# Shaping a minibinder for a Paenibacillus DinB-like protein

The target, a DinB-like domain-containing protein from Paenibacillus: MSNSFIFTWTARNRQNIQKYFENLPEEHRTTVPQGFNNNLHWQIGHIVTVTDGIVYGFAGKEPKLPKAYSEFFGPGTKPAEWNGEPPAWDEIIKVLNEQPEQLREVFADQLDTPVGKADNFAGAKVINDLLELNLSHESSHSGMINAMSRLLKQG

The starting minibinder, 77 residues long: GEEEEEFYEKFFEAFQAFARFTFKAFKFLKKLAKEGGEDDDDLFSDEFFDDFNFMFYRFYLALKKFLEKNGFNFDFF

Computed backbone of the complex, before any changes:
């Protein structure tokens, strides 16, 4: 149950996300579809940024991503309020693809290790709980990406 | 303010409880499939991932509507 399954599932989901928008023109990456307040560029940035914060942060480790990620993609941000240039799409895609294996390298032998932060309002008791919580948050955004991509294809 | 922060924390906790329950159910179904001789690969189909992601998105939408109807901005998720 807590062996390599969670990391494989996360990696598979990262591939599935990219299928939703693989045939969209590049201009749609920054288009805000009707009914949303963000775009696909923000969405993929948000997924990797929150993964970094939830898993490494609650595990008591330093975030791996540059501060620009939290500044542009962190909770509560949106493209309409961006100041400056966010991390580039291709940079985020690279992180999206590499992050699941990086998580495995750090945490595969620690899945049952207690979470170090005492004020964990999410109810996570062990590292595996953080990985499951993160995948669930990511899955909500994966569904949003699918919906956004379908709207953008209709035009 | 302080009341709004407590409300968002409780909302986040409720979302996470739903996610934890759902993932436990999935682990149970995976265990049953393995006992039936099925390979884990069937659980990784594109269709299953789409359904899994759609379920979480629908739950998010329901919670978002409830929060916004009650006057809370839900832009930070």
């Amino acid at each position: 149950m807590s062996n390599s399954f969670i990391f494989t599932w996360t990696a598979r989901n990262r591939q599935n996300i990219q299928k939703y928008f693989e045939n969209l023109p590049e201009e749609h990456r920054t288009t805000v579809p009707q009914g949303f307040n963000n775009n696909l560029h923000w969405q993929i940035g948000h997924i990797v940024t929150v993964t970094d914060g939830i898993v490494y942060g609650f595990a008591g480790k330093e975030p791996k991503l540059p501060k620009a990620y939290s500044e542009f993609f962190g909770p509560g941000t949106k493209p309409a309020e961006w100041n400056g240039e966010p991390p580039a799409w291709d940079e985020i895609i690279k992180v999206l693809n590499e992050q699941p294996e990086q998580l495995r390298e750090v945490f595969a032998d620690q899945l049952d290790t207690p979470v170090g932060k005492a004020d964990n309002f999410a109810g996570a008791k062990v590292i595996n709980d953080l990985l499951e919580l993160n995948l669930s948050h990511e899955s909500s955004h994966s569904g949003m990406i699918n919906a956004m991509s379908r709207l953008l294809k209709q035009g | 303010g302080e009341e709004e922060e407590e409300f968002y924390e409780k909302f986040f906790e409720a979302f996470q409880a739903f996610a934890r329950f759902t993932f436990k159910a999935f682990k149970f179904l995976k265990k049953l499939a393995k006992e039936g001789g099925e390979d884990d690969d069937d659980l990784f189909s594109d269709e299953f991932f789409d359904d899994f992601n759609f379920m979480f998105y629908r739950f998010y939408l329901a919670l978002k509507k409830f929060l916004e109807k009650n006057g809370f901005n839900f832009d930070f998720f």

The site spans two helical stretches of the target, one carrying F5, W9, R12, N13, N16 and Y20, the other running from E132 to A147, along with nearby loops. The binder meets it with two helices, their connecting loop and a tail.

All structures and binding changes here are computed, not measured. Each trial mutates the parent, meaning the best design so far. Mutations always belong to the binder.

## Helix 2 and its neighbours

Trial 1 makes L43I and F49I. Loop residue L43 has no steady target contact, while F49 in helix 2 lies against target W9, R12, N13 and N16. Does the variant gain or lose predicted affinity?

Result: It gains a great deal and becomes the parent. I49 keeps target R12, N13 and N16 but leaves W9, and I43 makes no lasting contact. A smaller side chain may fit this largely polar patch better, though neither mutation is tested alone.

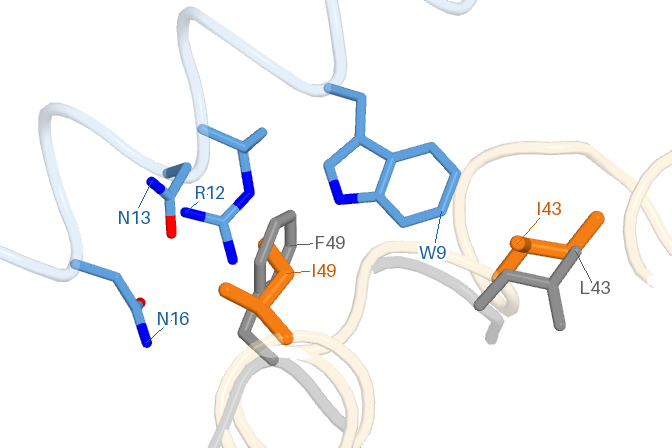
F49I and L43I with target W9, R12, N13 and N16, showing old side chains in gray, new ones in orange and target residues in blue. These views use one predicted model apiece and draw its polar contacts as dashes; a bond that most other predictions lack is treated as absent in the text.

Trial 2 makes D46Y, N53Y and D75N. In helix 2, D46 forms salt bridges with target R12 and K19, and N53 hydrogen-bonds to target N13, Y20 and S139. The tail's D75 grazes target N37 and G76. Would you expect a stronger or weaker binder?

Result: Much weaker by prediction, so the parent stays. The variant cannot be placed reliably. Bulky tyrosines may disrupt both the charge pairing and the hydrogen bonds.

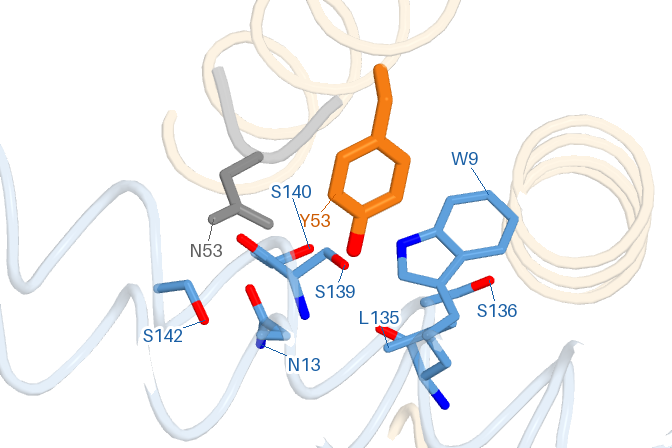
N53Y, overlaid on the parent's pose, near target N13, S139 and S142.

Trial 3 makes F52I and Y60M in helix 2. F52 rests on target W9 and S139, and Y60 on target M144. Which word fits the modelled binding, stronger or weaker?

Result: Neither; it is about equal, and the parent stays. I52 still touches target W9, while M60 meets target S140. Other hydrophobic side chains seem able to replace these rings.

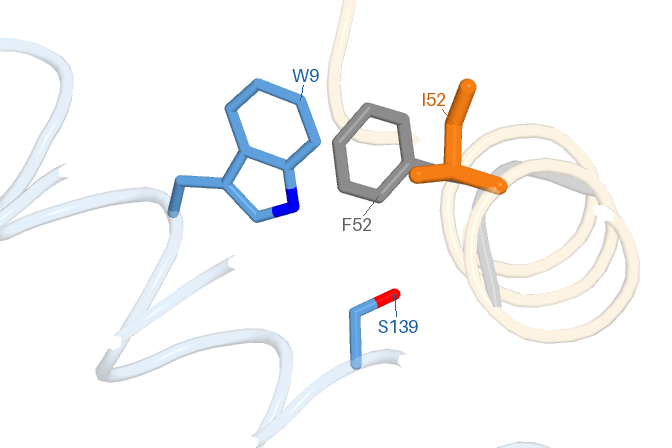
F52I beside target W9 and S139.

Trial 4 makes F23L and F52L. F23 in helix 1 nestles among target I6, W9, E132 and L135, and F52 touches target W9 and S139. What is the likely effect?

Result: A large predicted loss, and both mutations are dropped. L23 reaches only target D129, L52 keeps only W9, and binder F15 leaves target L133, S136 and H137. The F23 ring may bridge the target helices in a way leucine cannot, although F52L could contribute.

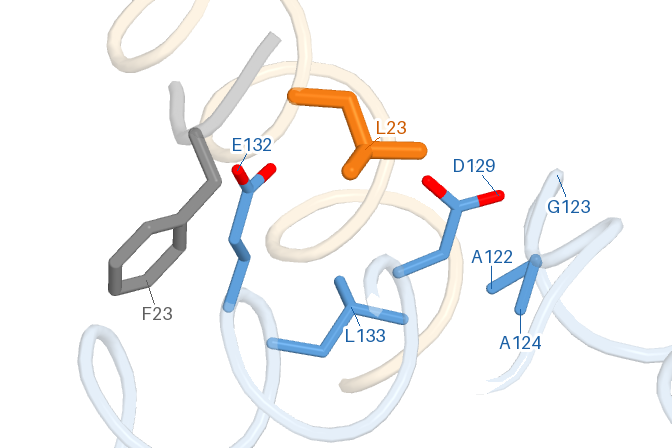
F23L, with the parent overlaid on the new pose, near target D129, E132 and L133.

## The serine patch

Trial 5 makes F52L and F56V. F52 contacts target W9 and S139; one turn along helix 2, F56 covers target S136, S139 and S140. Is affinity predicted to rise or fall?

Result: It falls sharply, and the parent stays. L52 loses target S139, V56 loses S136, and binder N53 no longer bonds to target Y20. Small serines probably leave a shallow surface that a broad ring covers better than valine.

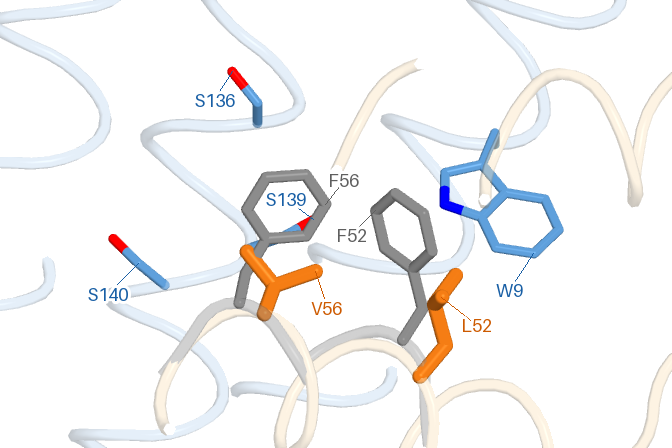
F56V and F52L against target W9, S136, S139 and S140.

Trial 6 makes K34E and F56L. K34 in helix 1 has no regular target partner, and F56 spans the serine patch. Should this binder be stronger or weaker?

Result: Far weaker in the prediction, so it is set aside. L56 reaches the same serines, but binder N53 loses target Y20 and binder F15 loses target L133. Leucine may support its neighbours less well, or the charge reversal may matter.

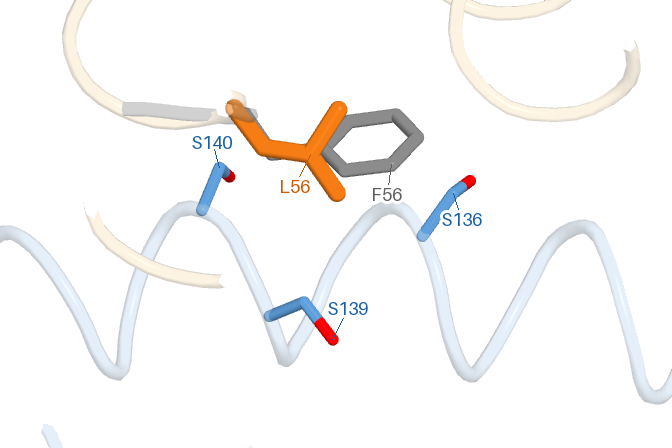
F56L over target S136, S139 and S140.

Trial 7 makes F52L and F56Y, again changing the rings that sit on target W9 and the serines. Is stronger or weaker the word for its computed binding?

Result: Weaker, and the parent stays. Y56 adds a hydrogen bond to target S136, but the binder shifts, with its F15 moving from target L133, S136 and H137 to F121 and A122. The extra bond apparently cannot offset the altered packing.

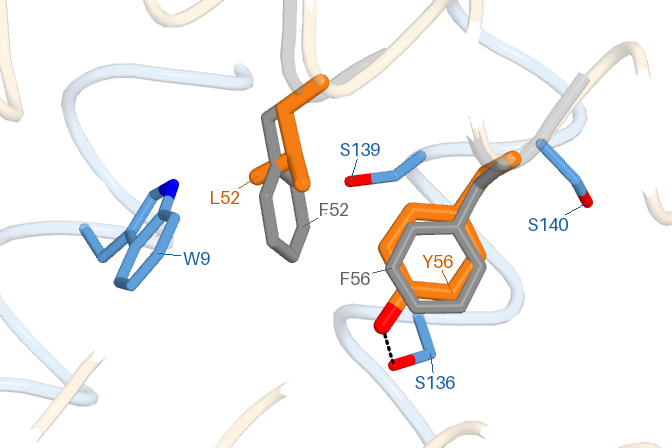
F56Y and F52L with target W9, S136, S139 and S140.

## The polar network and the tail

Trial 8 makes K27E and N53Y. K27 in helix 1 touches target F5 and pairs with E132, while N53 bonds to target N13, Y20 and S139. What effect would you expect?

Result: A steep predicted loss, and neither mutation is kept. E27 has no steady contact, Y53 retains only the N13 hydrogen bond, and the binder moves. Target E132 probably repels glutamate, and tyrosine seems too long to reproduce asparagine's bonding.

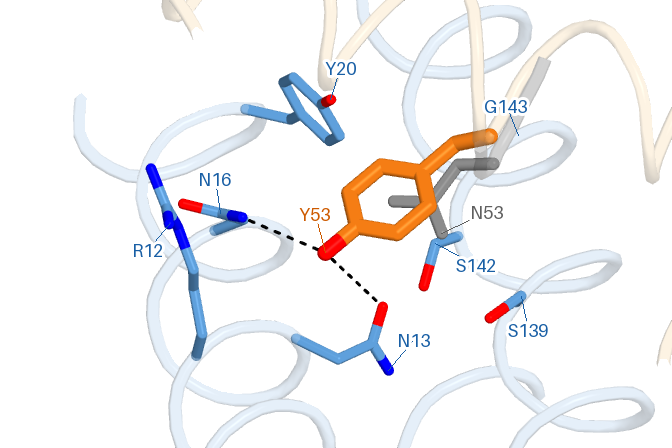
N53Y among target N13, N16, Y20, S139 and S142.

Trial 9 makes F48W and D50V in helix 2. F48 leans on target W9, and D50 hydrogen-bonds to target N16 and Y20. Is modelled affinity gained or lost?

Result: It is lost, and the parent stays. W48 still meets target W9, and V50 touches Y20 without bonding. Binder N53 also loses its bond to Y20. Valine's nonpolar side chain plausibly weakens this network.

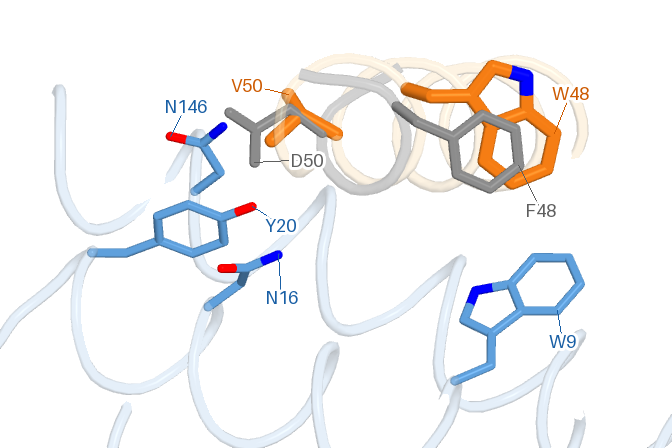
D50V and F48W near target W9, N16 and Y20.

Trial 10 makes F26R and F77E. F26 in helix 1 contacts target F5 and W9. The terminal F77 sits against target H137, S140, H141 and M144, its backbone bonding to H46, H137 and H141. Would you predict a stronger or weaker binder?

Result: Much weaker, with no dependable bound arrangement, so the parent stays. Both mutations put charge where a ring was packed, and shielding those charges from water is probably costly.

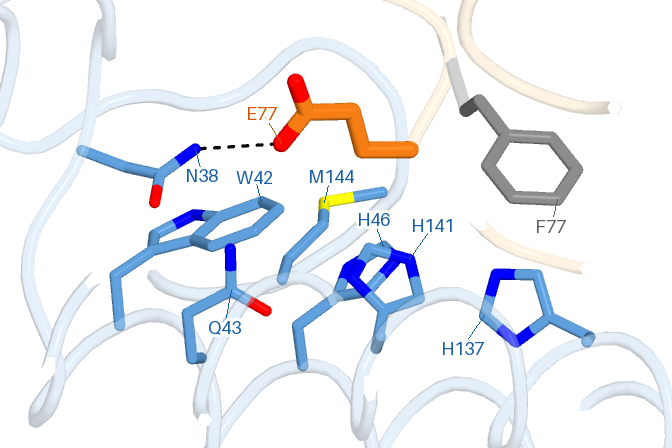
F77E with target H46, H137, H141 and M144.

Trial 11 makes I49S, N53T and Y57N along helix 2. I49 touches target R12, N13 and N16, N53 bonds to target N13, Y20 and S139, and Y57 covers target G143, M144 and A147. Is predicted binding stronger or weaker?

Result: Far weaker, and the variant is discarded. Its position on the target is uncertain. Lost packing and altered hydrogen bonding may both contribute, but their shares cannot be separated.

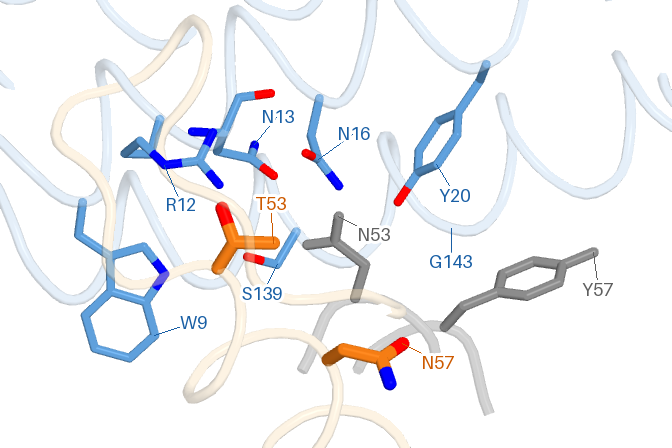
N53T and Y57N, overlaid on the parent's pose, near target N13, Y20, S139 and G143.

Trial 12 makes I49P, D75S and F76H. I49 lies against target R12, N13 and N16. In the tail, D75 brushes target N37 and G76, and F76 rests on target P75. What is likely to happen?

Result: A large drop in computed binding, so the parent stays. No trustworthy placement emerges. Proline lacks a backbone NH and may distort helix 2, though the tail mutations could also hurt.

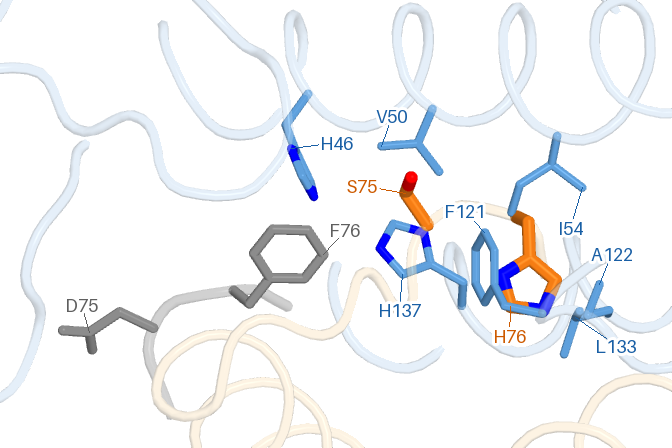
F76H and D75S, overlaid on the parent's pose, with target H46, F121, L133 and H137.

## Helix 1 and the connecting loop

Trial 13 makes T22M in helix 1 and D40E in the loop. Neither original residue contacts the target consistently. Does predicted affinity go up or down?

Result: It goes up, and this variant becomes the parent. M22 and E40 also lack steady target partners, so the contacts do not explain the gain.

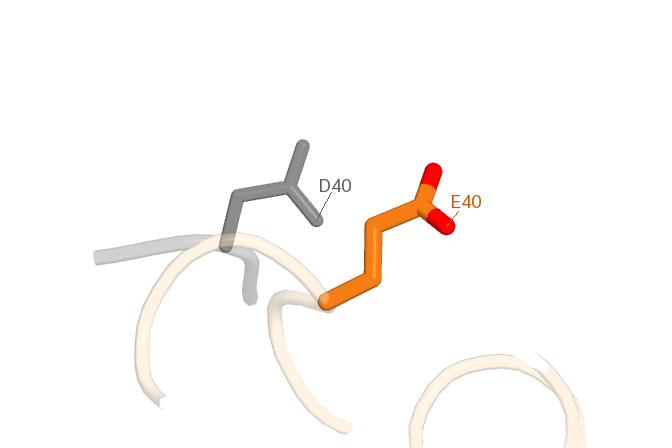
D40E, with no target residue near enough to draw.

Trial 14 makes E2G, K34D and F56L. E2 and K34 in helix 1 have no lasting target contacts, while F56 covers the serine patch. Do you expect a stronger or weaker binder?

Result: Weaker by prediction, and the parent stays. L56 misses target S136, and binder F23 loses target I6. This again suggests that the ring matters, although both F56L variants also make position 34 acidic.

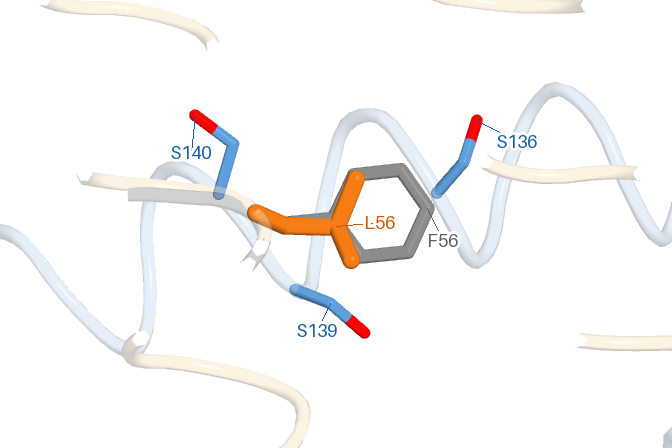
F56L beside target S136, S139 and S140.

Trial 15 makes F26V and D46G. F26 lies on target F5 and W9. D46 pairs with target R12 and K19 and has a backbone hydrogen bond with N16. Which describes the modelled binding, stronger or weaker?

Result: Neither; it is comparable, and the parent stays. V26 keeps target W9, and G46 only skims N16. Binder D41 gains contact with target T8 and a backbone bond to R12, which may offset the missing salt bridges.

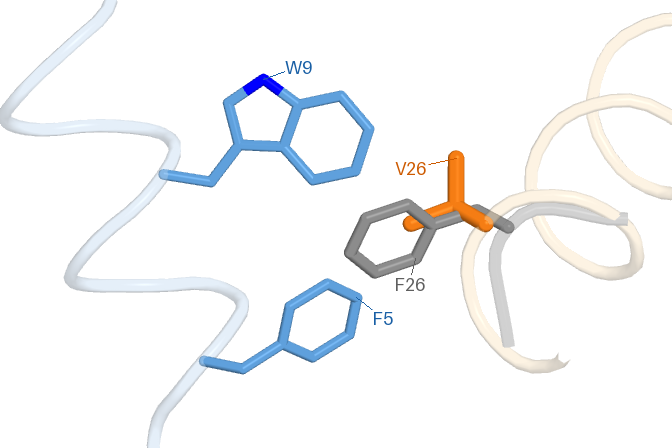
F26V next to target F5 and W9.

Trial 16 makes F26V, K27R and F44L. F26 and loop residue F44 both touch target F5 and W9, and F44's backbone bonds to R12. K27 contacts target M1 and F5 and pairs with E132. What is the probable effect?

Result: A predicted gain, and all three mutations enter the parent. V26 keeps its packing, and R27 keeps the salt bridge. L44 holds its earlier contacts and adds packing against target T8 and R12, which binder D41 also engages. Binder I49 reaches target W9, while binder D46 loses R12. A closer-fitting loop may explain the gain, but no mutation is isolated.

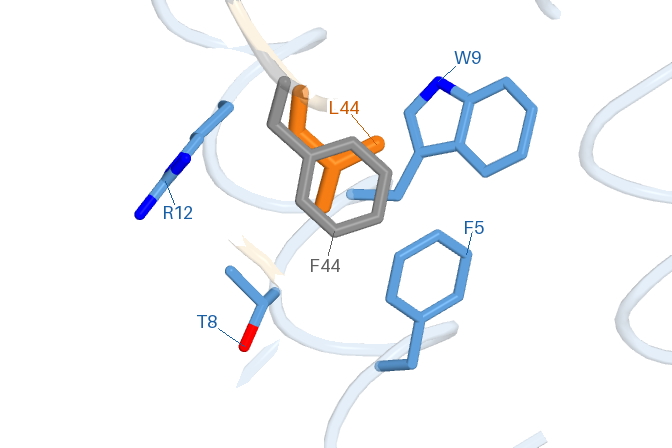
F44L among target F5, T8, W9 and R12.

Trial 17 makes F15L, R27H and Y60I. F15 in helix 1 sits on target L133, S136 and H137, R27 pairs with target E132, and Y60 touches target M144. Does the variant gain or lose computed affinity?

Result: It loses affinity and is not kept. L15 has no steady contact, H27 offers a hydrogen bond in place of the salt bridge, and I60 only grazes target S140 and M144. Binder F12 and F77 lose contacts too. The shorter side chains probably lack the necessary reach.

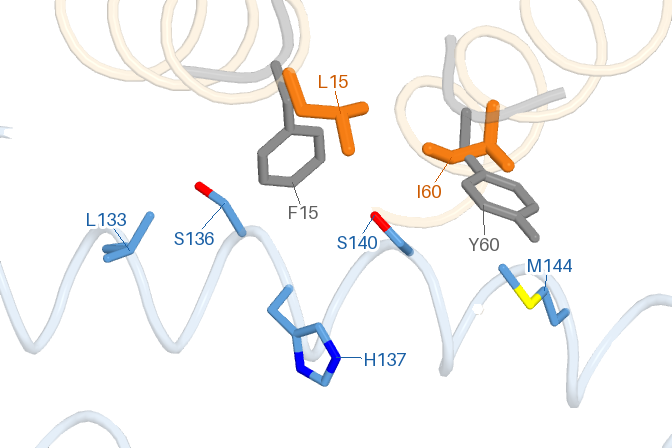
F15L and Y60I near target L133, S136, H137, S140 and M144.

## What the target wants

The best design comes from trial 16 and is predicted to bind far better than the start. It carries T22M, F26V, K27R, D40E, L43I, F44L and F49I.

Its sequence: GEEEEEFYEKFFEAFQAFARFMFKAVRFLKKLAKEGGEDEDDILSDEFIDDFNFMFYRFYLALKKFLEKNGFNFDFF

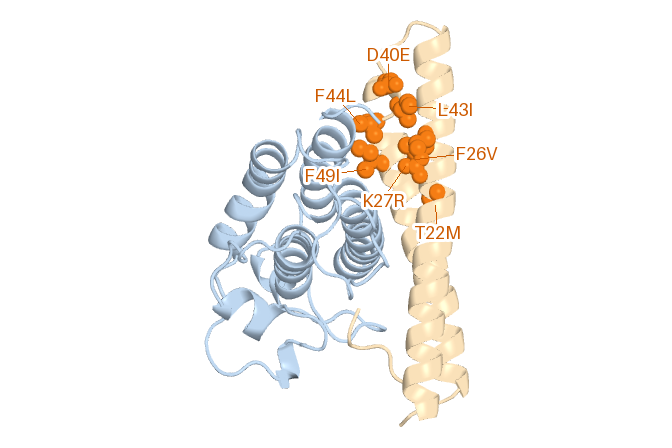
The final complex, with the target pale blue, the binder pale orange and side chains that differ from the start as orange spheres.

Because mutations come in groups, preferences at single positions are inferences. The predictions favor aromatic rings at binder F15 near target H137, F23 between the target helices, F56 over the serines, Y57 over target G143 and F77 among the target histidines. They also favor compact polar side chains at binder D50 and N53, bonding around target Y20, and a long positive side chain at 27, facing target E132.

Around target F5, W9 and R12, smaller hydrophobic residues serve well at binder positions 26, 44 and 49. Isoleucine at 52 with methionine at 60 is tolerated, as is glycine at 46 with valine at 26, whereas every variant with leucine at 52 fares worse.

The predictions argue against shrinking binder F15, F23 or F56, placing tyrosine at 53 or 56, putting charge at 26 or 77, making 27 acidic, or introducing proline into helix 2.